# A nanobody against a putative NrdI-like protein from Weissella

The surface this nanobody covers is formed by helices and an adjoining loop of a putative NrdI-like protein from Weissella. It mixes charged side chains with small hydrophobic patches. Structures and outcomes are all computed, with each reported effect resting on a model's assessment of the interface and none on measurement.

Target sequence: MKVRLLYTSISGNTRSFVNHLVTYATERDDLTFEAVEISDASFDQDETAPFFAFVPTYLDGGNGIDNGVKEIMTNALADQISYGDNRQHLLGIVGSGNKNFNAQYILTARRYAVAFQAPVIASYELRGTPRDIETVYAAISQRLLEAGYQ

Starting nanobody: QVQLVESGGGLVQAGGSLRLSCAASGRTDSILYMGWFRQAPGKEREIVGAIDVDLRVTYYADSVRGRVTISRDYAQNTVYLQMNSLKPEDTAVYYCAAITGVLSSFGDLGSEADYWGQGTQVTVSS

Predicted complex (target, then binder):
């Protein structure tokens, strides 16, 4: 089954994680992931099949206490999800962040979940670990099963 | 602290249009969401719609969907509610609200709002 993974990457951490996840999936002969990086240069596209969004949280200079209160984000991914009927096909969100930001951990992904009424199905810190890859793969598989695709 | 001031209310004939404004002042950089609510006489206050101020994603209640639009002027820290095809049942006091914390759903906006405006009366005559 082919599943699209839409993501934005500010620092390269999300791109690295998604690329490793795509490679991991090829080794399992079950799900095939198509990674789609969304940037300000991207054109609007229709999503007619189920997809997942990878949403990094990046805070300005801070530790989430005094000087990391304001999110740094691009709107390109949110704009792509909002385009046409795309939001109807968003099955879940994978958040990335840094737990040192406490209550602001994965804040941007949590805002996406509210905006698009889709669950945060998994999260990981920074570039992620091999265990995070396995966990996210399992979370995507479980979400597809719940939504009737497997 | 945050202060919210609504304006633009008034009397309008059925089928007409009206644009409400909510100007935010104070520590507005902490606001994550803004929303519009309304309360008709004898009824509970209900959500009209909301916006995530940074993602620019909007939500609208089913009762008004297709007839209202929420937009934001980032330079003025102002959120607008454009209402079209107005009906007598749209008559209510309209309130602006602001949220500084993360919600679980837009349904929680009314109970989680940190700041409220004073309200502006909209009256739709037949």
């Amino acid at each position: 089954m082919k599943v699209r993974l839409l993501y934005t990457s500010i620092s390269g951490n999300t791109r690295s994680f998604v690329n490793h996840l795509v490679t991991y999936a090829t080794e399992r002969d079950d799900l095939t992931f198509e990674a789609v990086e969304i940037s300000d240069a991207s054109f609007d596209q229709d999503e007619t099949a189920p997809f997942f969004a990878f949403v990094p949280t990046y805070l300005d200079g801070g530790n989430g206490i005094d000087n990391g209160v304001k999110e740094i984000m691009t709107n390109a991914l949110a704009d792509q999800i909002s385009y046409g009927d795309n939001r109807q096909h968003l099955l879940g969100i994978v958040g990335s962040g840094n737990k040192n930001f406490n209550a602001q951990y994965i804040l941007t992904a949590r805002r996406y979940a509210v905006a698009f009424q889709a669950p945060v199905i998994a999260s990981y810190e920074l570039r992620g670990t091999p265990r995070d890859i396995e966990t996210v793969y399992a979370a995507i598989s479980q979400r597809l099963l719940e939504a009737g695709y497997q | 602290q945050v202060q919210l001031v609504e304006s633009g209310g008034g009397l309008v004939q059925a089928g007409g249009s009206l644009r409400l404004s909510c100007a935010a002042s104070g520590r507005t950089d902490s606001i994550l969401y803004m929303g519009w609510f309304r309360q008709a006489p004898g009824k509970e206050r209900e959500i009209v719609g909301a916006i995530d101020v940074d993602l620019r994603v909007t939500y609208y209640a089913d009762s008004v969907r297709g007839r209202v639009t929420i937009s934001r002027d980032y330079a003025q820290n102002t959120v607008y509610l454009q209402m079209n095809s107005l009906k007598p049942e749209d008559t209510a006091v309209y309130y602006c609200a602001a949220i500084t914390g993360v919600l679980s759903s837009f349904g929680d906006l009314g109970s989680e709002a940190d700041y409220w405006g004073q309200g502006t009366q909209v009256t739709v005559s037949s």

Numbering runs sequentially along each chain, without an antibody scheme. Each candidate is built from, and compared with, the best design so far.

## CDR1 and its neighbours

The first candidate changes serine 30 to isoleucine in CDR1 and isoleucine 99 to histidine in CDR3. Neither original residue touches the target consistently. Introducing the pair into the binder raises its predicted affinity, and both are carried forward. The new residues make no steady contact either, so the contacts leave the gain unexplained.

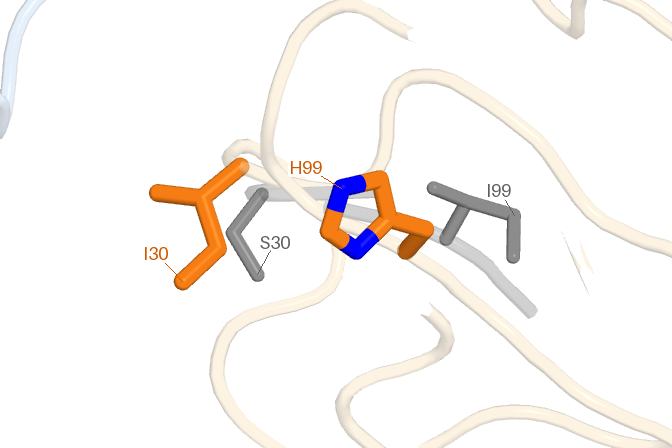
Serine 30 to isoleucine and isoleucine 99 to histidine, with old side chains gray and new ones orange; target residues, blue in these close-ups, are too distant to appear here. Dashes in these pictures mark polar contacts in a single prediction; the discussion ignores those that don't recur across predictions.

The next substitutions are leucine 32 to glutamate and leucine 103 to phenylalanine. Leu32 packs against target Arg111 and forms a backbone hydrogen bond with it, while Leu103 grazes target Val114. Should these be adopted, the target is expected to be held far more weakly. The model cannot place this binder with confidence. Repulsion between Glu32 and target Glu71 is one possibility, although the added bulk at 103 could also matter.

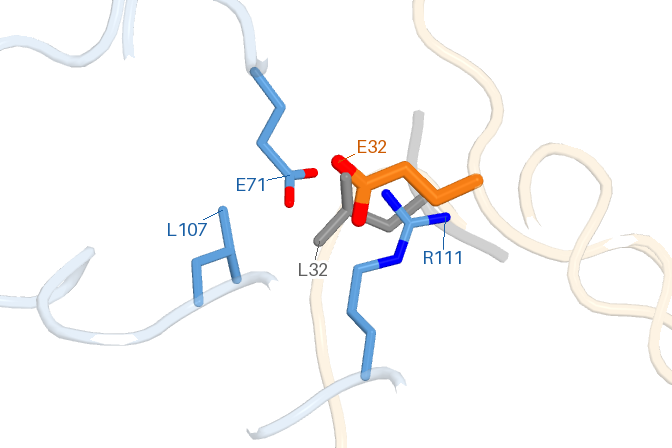
Leucine 32 to glutamate, with target Glu71, Leu107 and Arg111.

Leucine 32 to valine is paired with arginine 56 to glycine, replacing a CDR2 side chain that rests on target Asn75 and forms a salt bridge with Asp79. This variant loses much of its predicted affinity. Val32 still packs against target Arg111 but lacks the backbone hydrogen bond, and Gly56 has no lasting contact. Either loss could contribute.

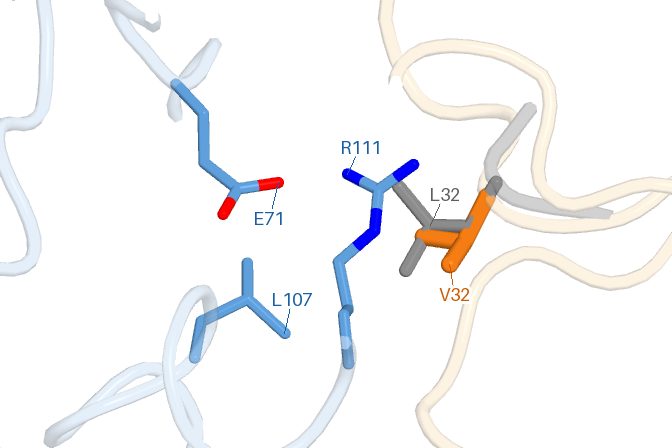
Leucine 32 to valine, with target Glu71, Leu107 and Arg111.

Another candidate combines leucine 32 to tyrosine with tyrosine 33 to valine, where Tyr33 lightly touches target Arg111 and Val114. Introducing these substitutions sharply lowers the computed affinity. Tyr32 preserves both interactions with target Arg111 and adds packing on Leu107, while Val33 makes no steady contact. The ring at 33 may matter more than its light contacts suggest, or a ring at 32 may fit poorly.

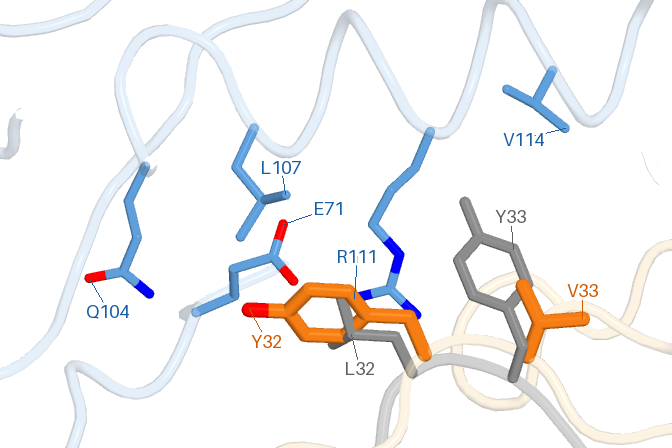
Leucine 32 to tyrosine and tyrosine 33 to valine, with target Glu71, Leu107, Arg111 and Val114.

Isoleucine 30 to leucine, at a position without steady contacts, accompanies leucine 32 to lysine beside target Arg111. Should both be adopted, the target is predicted to be held more tightly, and this becomes the best design so far. Leu30 packs on target Val69. Lys32 retains the interactions with target Arg111, packs on Leu107 and hydrogen-bonds to the Val69 backbone. Binder Leu55 also gains target Ala78, and binder Val102 forms a backbone hydrogen bond with target Asp66. Lysine plausibly suits this site because its hydrocarbon stem can pack while its amine reaches the loop.

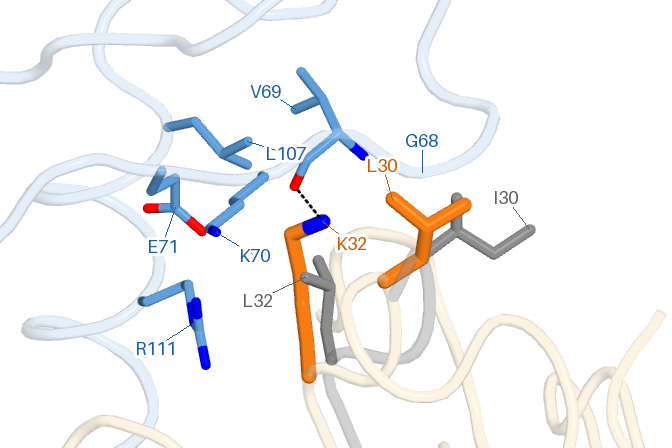
Leucine 32 to lysine and isoleucine 30 to leucine, with target Val69, Glu71, Leu107 and Arg111.

## CDR2 and the helical face

Aspartate 52 to leucine and leucine 55 to phenylalanine alter two residues facing target Arg111. Asp52 forms a salt bridge with it, and Leu55 packs against it and target Ala78 and Tyr112. The resulting variant loses a great deal of predicted affinity. No reliable binding arrangement emerges. Leucine cannot supply the salt bridge, and phenylalanine may crowd the helices.

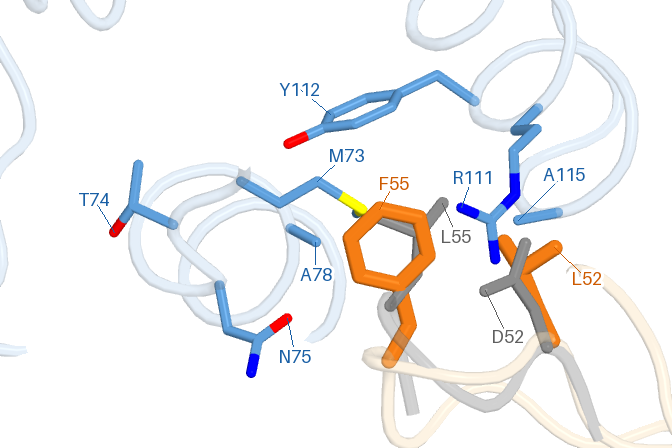
Leucine 55 to phenylalanine and aspartate 52 to leucine, with target Ala78, Arg111, Tyr112 and Ala115.

## The target loop and the flanking contacts

Leucine 30 to serine and serine 104 to leucine replace residues that, respectively, pack on target Val69 and brush Val114. Introducing them lowers the predicted affinity. Ser30 lies against target Gly68, Leu104 remains peripheral, and binder Lys32 gains a salt bridge with target Glu71. That bridge evidently does not ensure improvement. Losing hydrophobic bulk at 30 may be the cost, though the two substitutions cannot be separated.

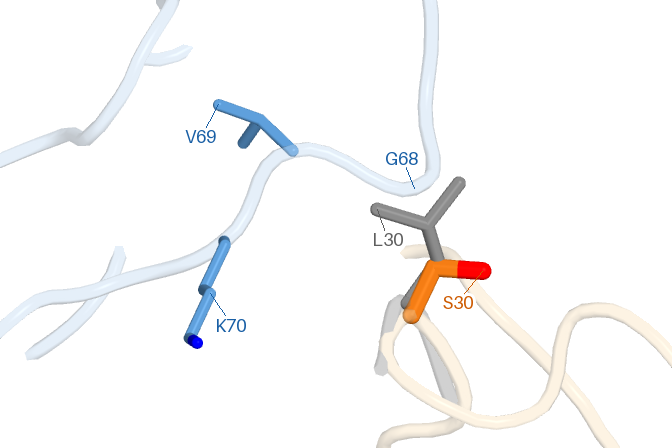
Leucine 30 to serine, with target Gly68, Val69 and Lys70.

Leucine 30 to isoleucine, again beside target Val69, is combined with valine 102 to glycine. Val102 packs on target Leu107 and Arg110 and has a backbone hydrogen bond to Asp66. Should this pair be adopted, the modelled grip on the target will be tighter, and both are carried forward. Ile30 packs on target Gly68, while Gly102 only skims Leu107. Binder Lys32 leaves target Leu107 to pack and form a salt bridge with Glu71, although it also approaches the like-charged Arg111. Glycine may give the loops room to settle, but its contribution is not isolated.

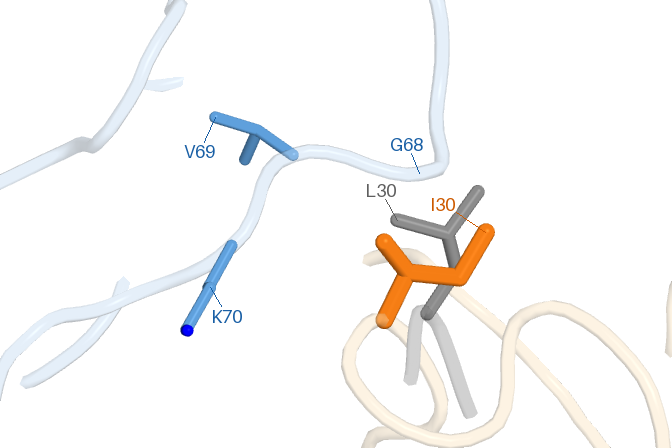
Leucine 30 to isoleucine, with target Gly68, Val69 and Lys70.

Leucine 55 to isoleucine and valine 57 to isoleucine affect the helical face, where Leu55 contacts target Ala78, Arg111 and Tyr112, and Val57 covers Ala115 and Phe116. This variant keeps roughly the same predicted affinity and is not carried forward. Ile55 trades target Ala78 for Ala115 and Phe116, and Ile57 retains the valine's partners. The patch appears to tolerate similar aliphatic shapes.

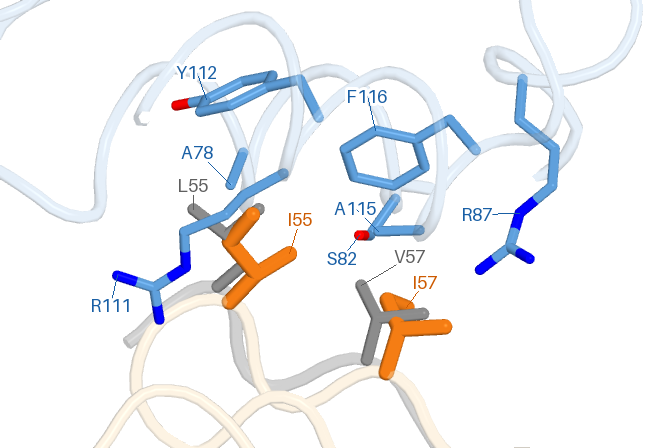
Leucine 55 to isoleucine and valine 57 to isoleucine, with target Ala78, Arg111, Tyr112, Ala115 and Phe116.

## CDR3 and the arginine-centred interface

Leucine 103 to threonine is tested with aspartate 114 to tyrosine. Leu103 grazes target Val114, and binder Asp114 hydrogen-bonds to target Asn67. Introducing both greatly lowers the computed affinity. The binder shifts, with Thr103 meeting target Ala103 and Arg110 and Tyr114 finding no steady partner. Binder Thr58 and Tyr59 gain helical contacts, but Ile30 and Lys32 lose their hold on the target loop, which the Asn67 bond may have helped to secure.

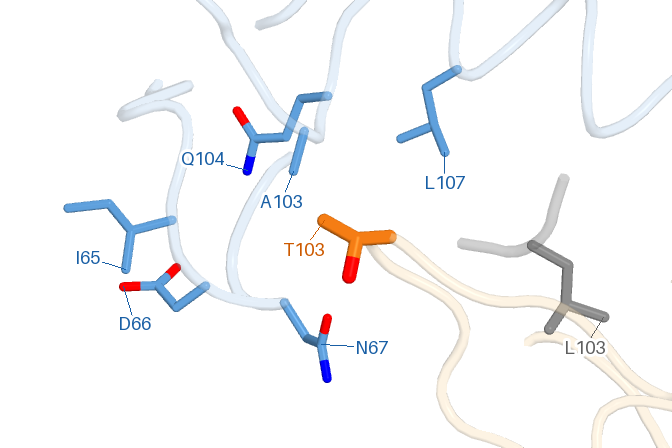
Leucine 103 to threonine, with the old binder laid onto the new pose near target Asp66, Asn67, Ala103 and Leu107.

Lysine 32 to tyrosine replaces the residue linking target Val69, Glu71 and Arg111, while arginine 56 to glutamine replaces one now packing only on target Asn75. Should these be adopted, the target is expected to be held much more weakly. The model finds no convincing pose. Two positive charges disappear, and tyrosine cannot reproduce the salt bridge to target Glu71, which may explain part of the loss.

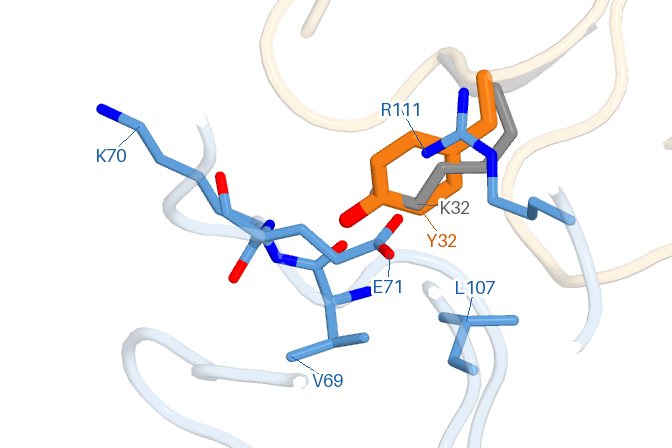
Lysine 32 to tyrosine, laid onto the earlier design's pose near target Val69, Glu71 and Arg111.

Aspartate 52 to glycine and phenylalanine 106 to arginine replace a salt-bridge partner of target Arg111 and a ring packed on target Val114. This variant suffers a large loss of predicted affinity. Its placement is uncertain. Removing the acid and putting a charge against a hydrophobic patch are both plausible causes.

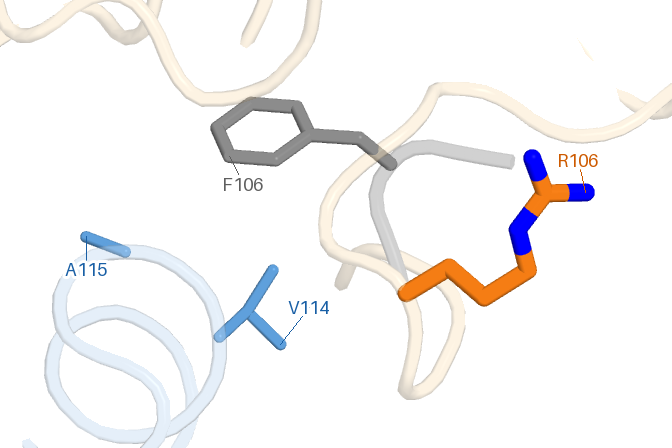
Phenylalanine 106 to arginine, laid onto the earlier design's pose near target Val114 and Ala115.

Leucine 103 to methionine and phenylalanine 106 to leucine both concern target Val114, which Leu103 brushes and Phe106 packs against. Introducing them lowers the predicted affinity substantially. Both new residues touch it only lightly, and binder Lys32 exchanges packing on target Glu71 for Leu107. Hydrophobicity alone seems insufficient here, perhaps because leucine lacks the ring's reach.

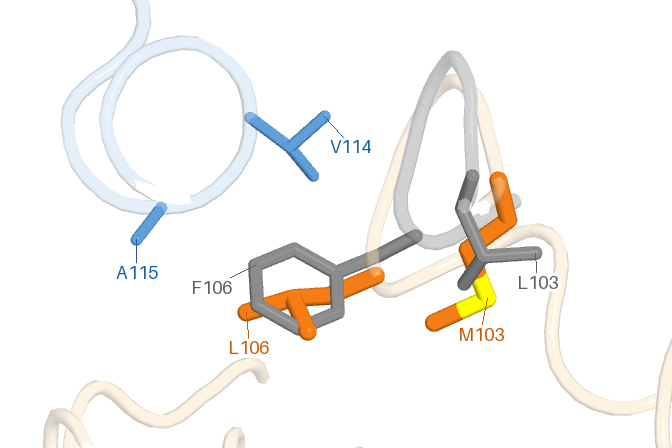
Phenylalanine 106 to leucine and leucine 103 to methionine, with target Val114 and Ala115.

Leucine 55 to aspartate and arginine 56 to glutamine change the residues lying against target Ala78, Arg111, Tyr112 and Asn75. Should the pair be adopted, the modelled hold on the target will be far weaker. No dependable pose results. A carboxylate at 55 would probably be costly to bury, and losing the arginine near target Asp79 may add to the penalty.

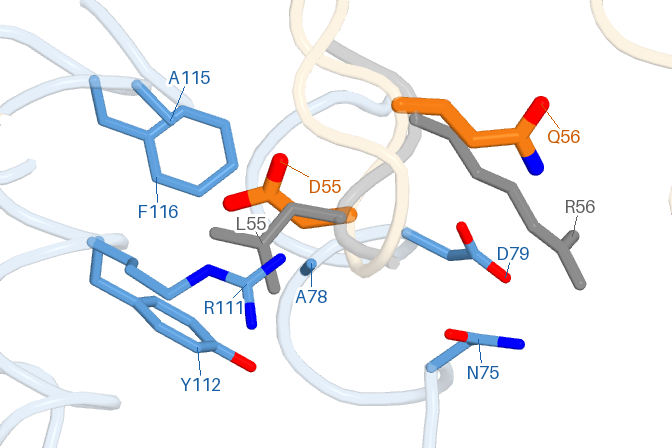
Leucine 55 to aspartate and arginine 56 to glutamine, laid onto the earlier design's pose near target Asn75, Ala78, Asp79, Arg111 and Tyr112.

Isoleucine 30 to methionine and phenylalanine 106 to glutamine replace residues packed on target Gly68 and Val114, respectively. The variant loses predicted affinity by a wide margin. Neither new side chain keeps a steady contact, and the binder moves. Its Tyr33 and Leu55 gain contacts, but Lys32 stops packing on target Glu71 and Thr100 loses a backbone hydrogen bond to target Gly68. The original pair may help seat the binder across loop and helix.

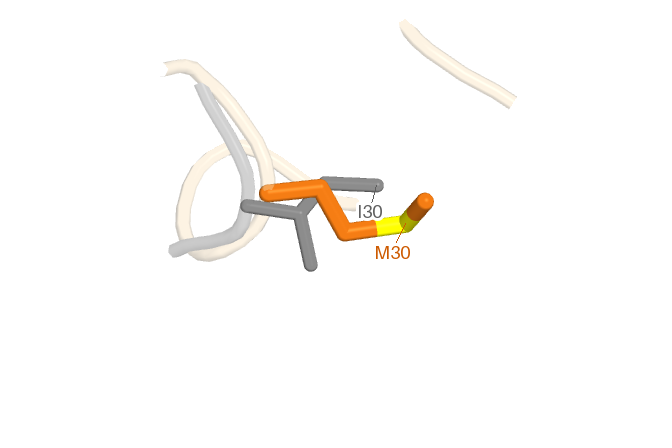
Isoleucine 30 to methionine, with the old binder laid onto the new pose and no target residue near enough to draw.

## What the predictions favor

The best design overall carries serine 30 to isoleucine, leucine 32 to lysine, isoleucine 99 to histidine and valine 102 to glycine. Its interface is confidently modelled, and its predicted binding is far better than that of the starting nanobody.

Final sequence: QVQLVESGGGLVQAGGSLRLSCAASGRTDIIKYMGWFRQAPGKEREIVGAIDVDLRVTYYADSVRGRVTISRDYAQNTVYLQMNSLKPEDTAVYYCAAHTGGLSSFGDLGSEADYWGQGTQVTVSS

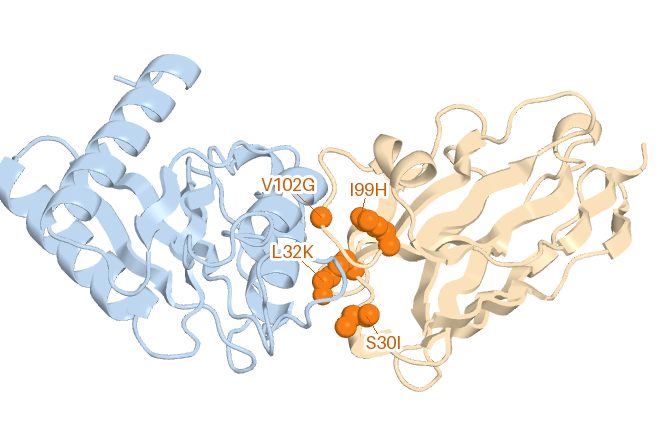
The final complex, with the target pale blue, the binder pale orange and side chains that differ from the start shown as orange spheres.

The predictions favor a binder that surrounds target Arg111 while also gripping the loop from Asn67 to Glu71. Binder Asp52 and Asp54 supply negative charge to the arginine, and Tyr33 packs against it. At binder position 32, a long, positively charged side chain reaches the target's Val69 backbone and Glu71. Binder Ile30, Thr100 and Asp114 complete the hold on the loop, and position 102 needs no side chain in this setting.

On the helices, the predictions favor medium-sized aliphatic residues at binder positions 55 and 57, arginine at 56 against target Asn75, and an aromatic ring at 106 against target Val114. They argue against removing the acid at 52, placing a charge or ring at 55, putting glutamate, valine or tyrosine at 32, or giving up Arg56 or Phe106. Because every candidate carries two substitutions, these preferences for individual positions remain inferences.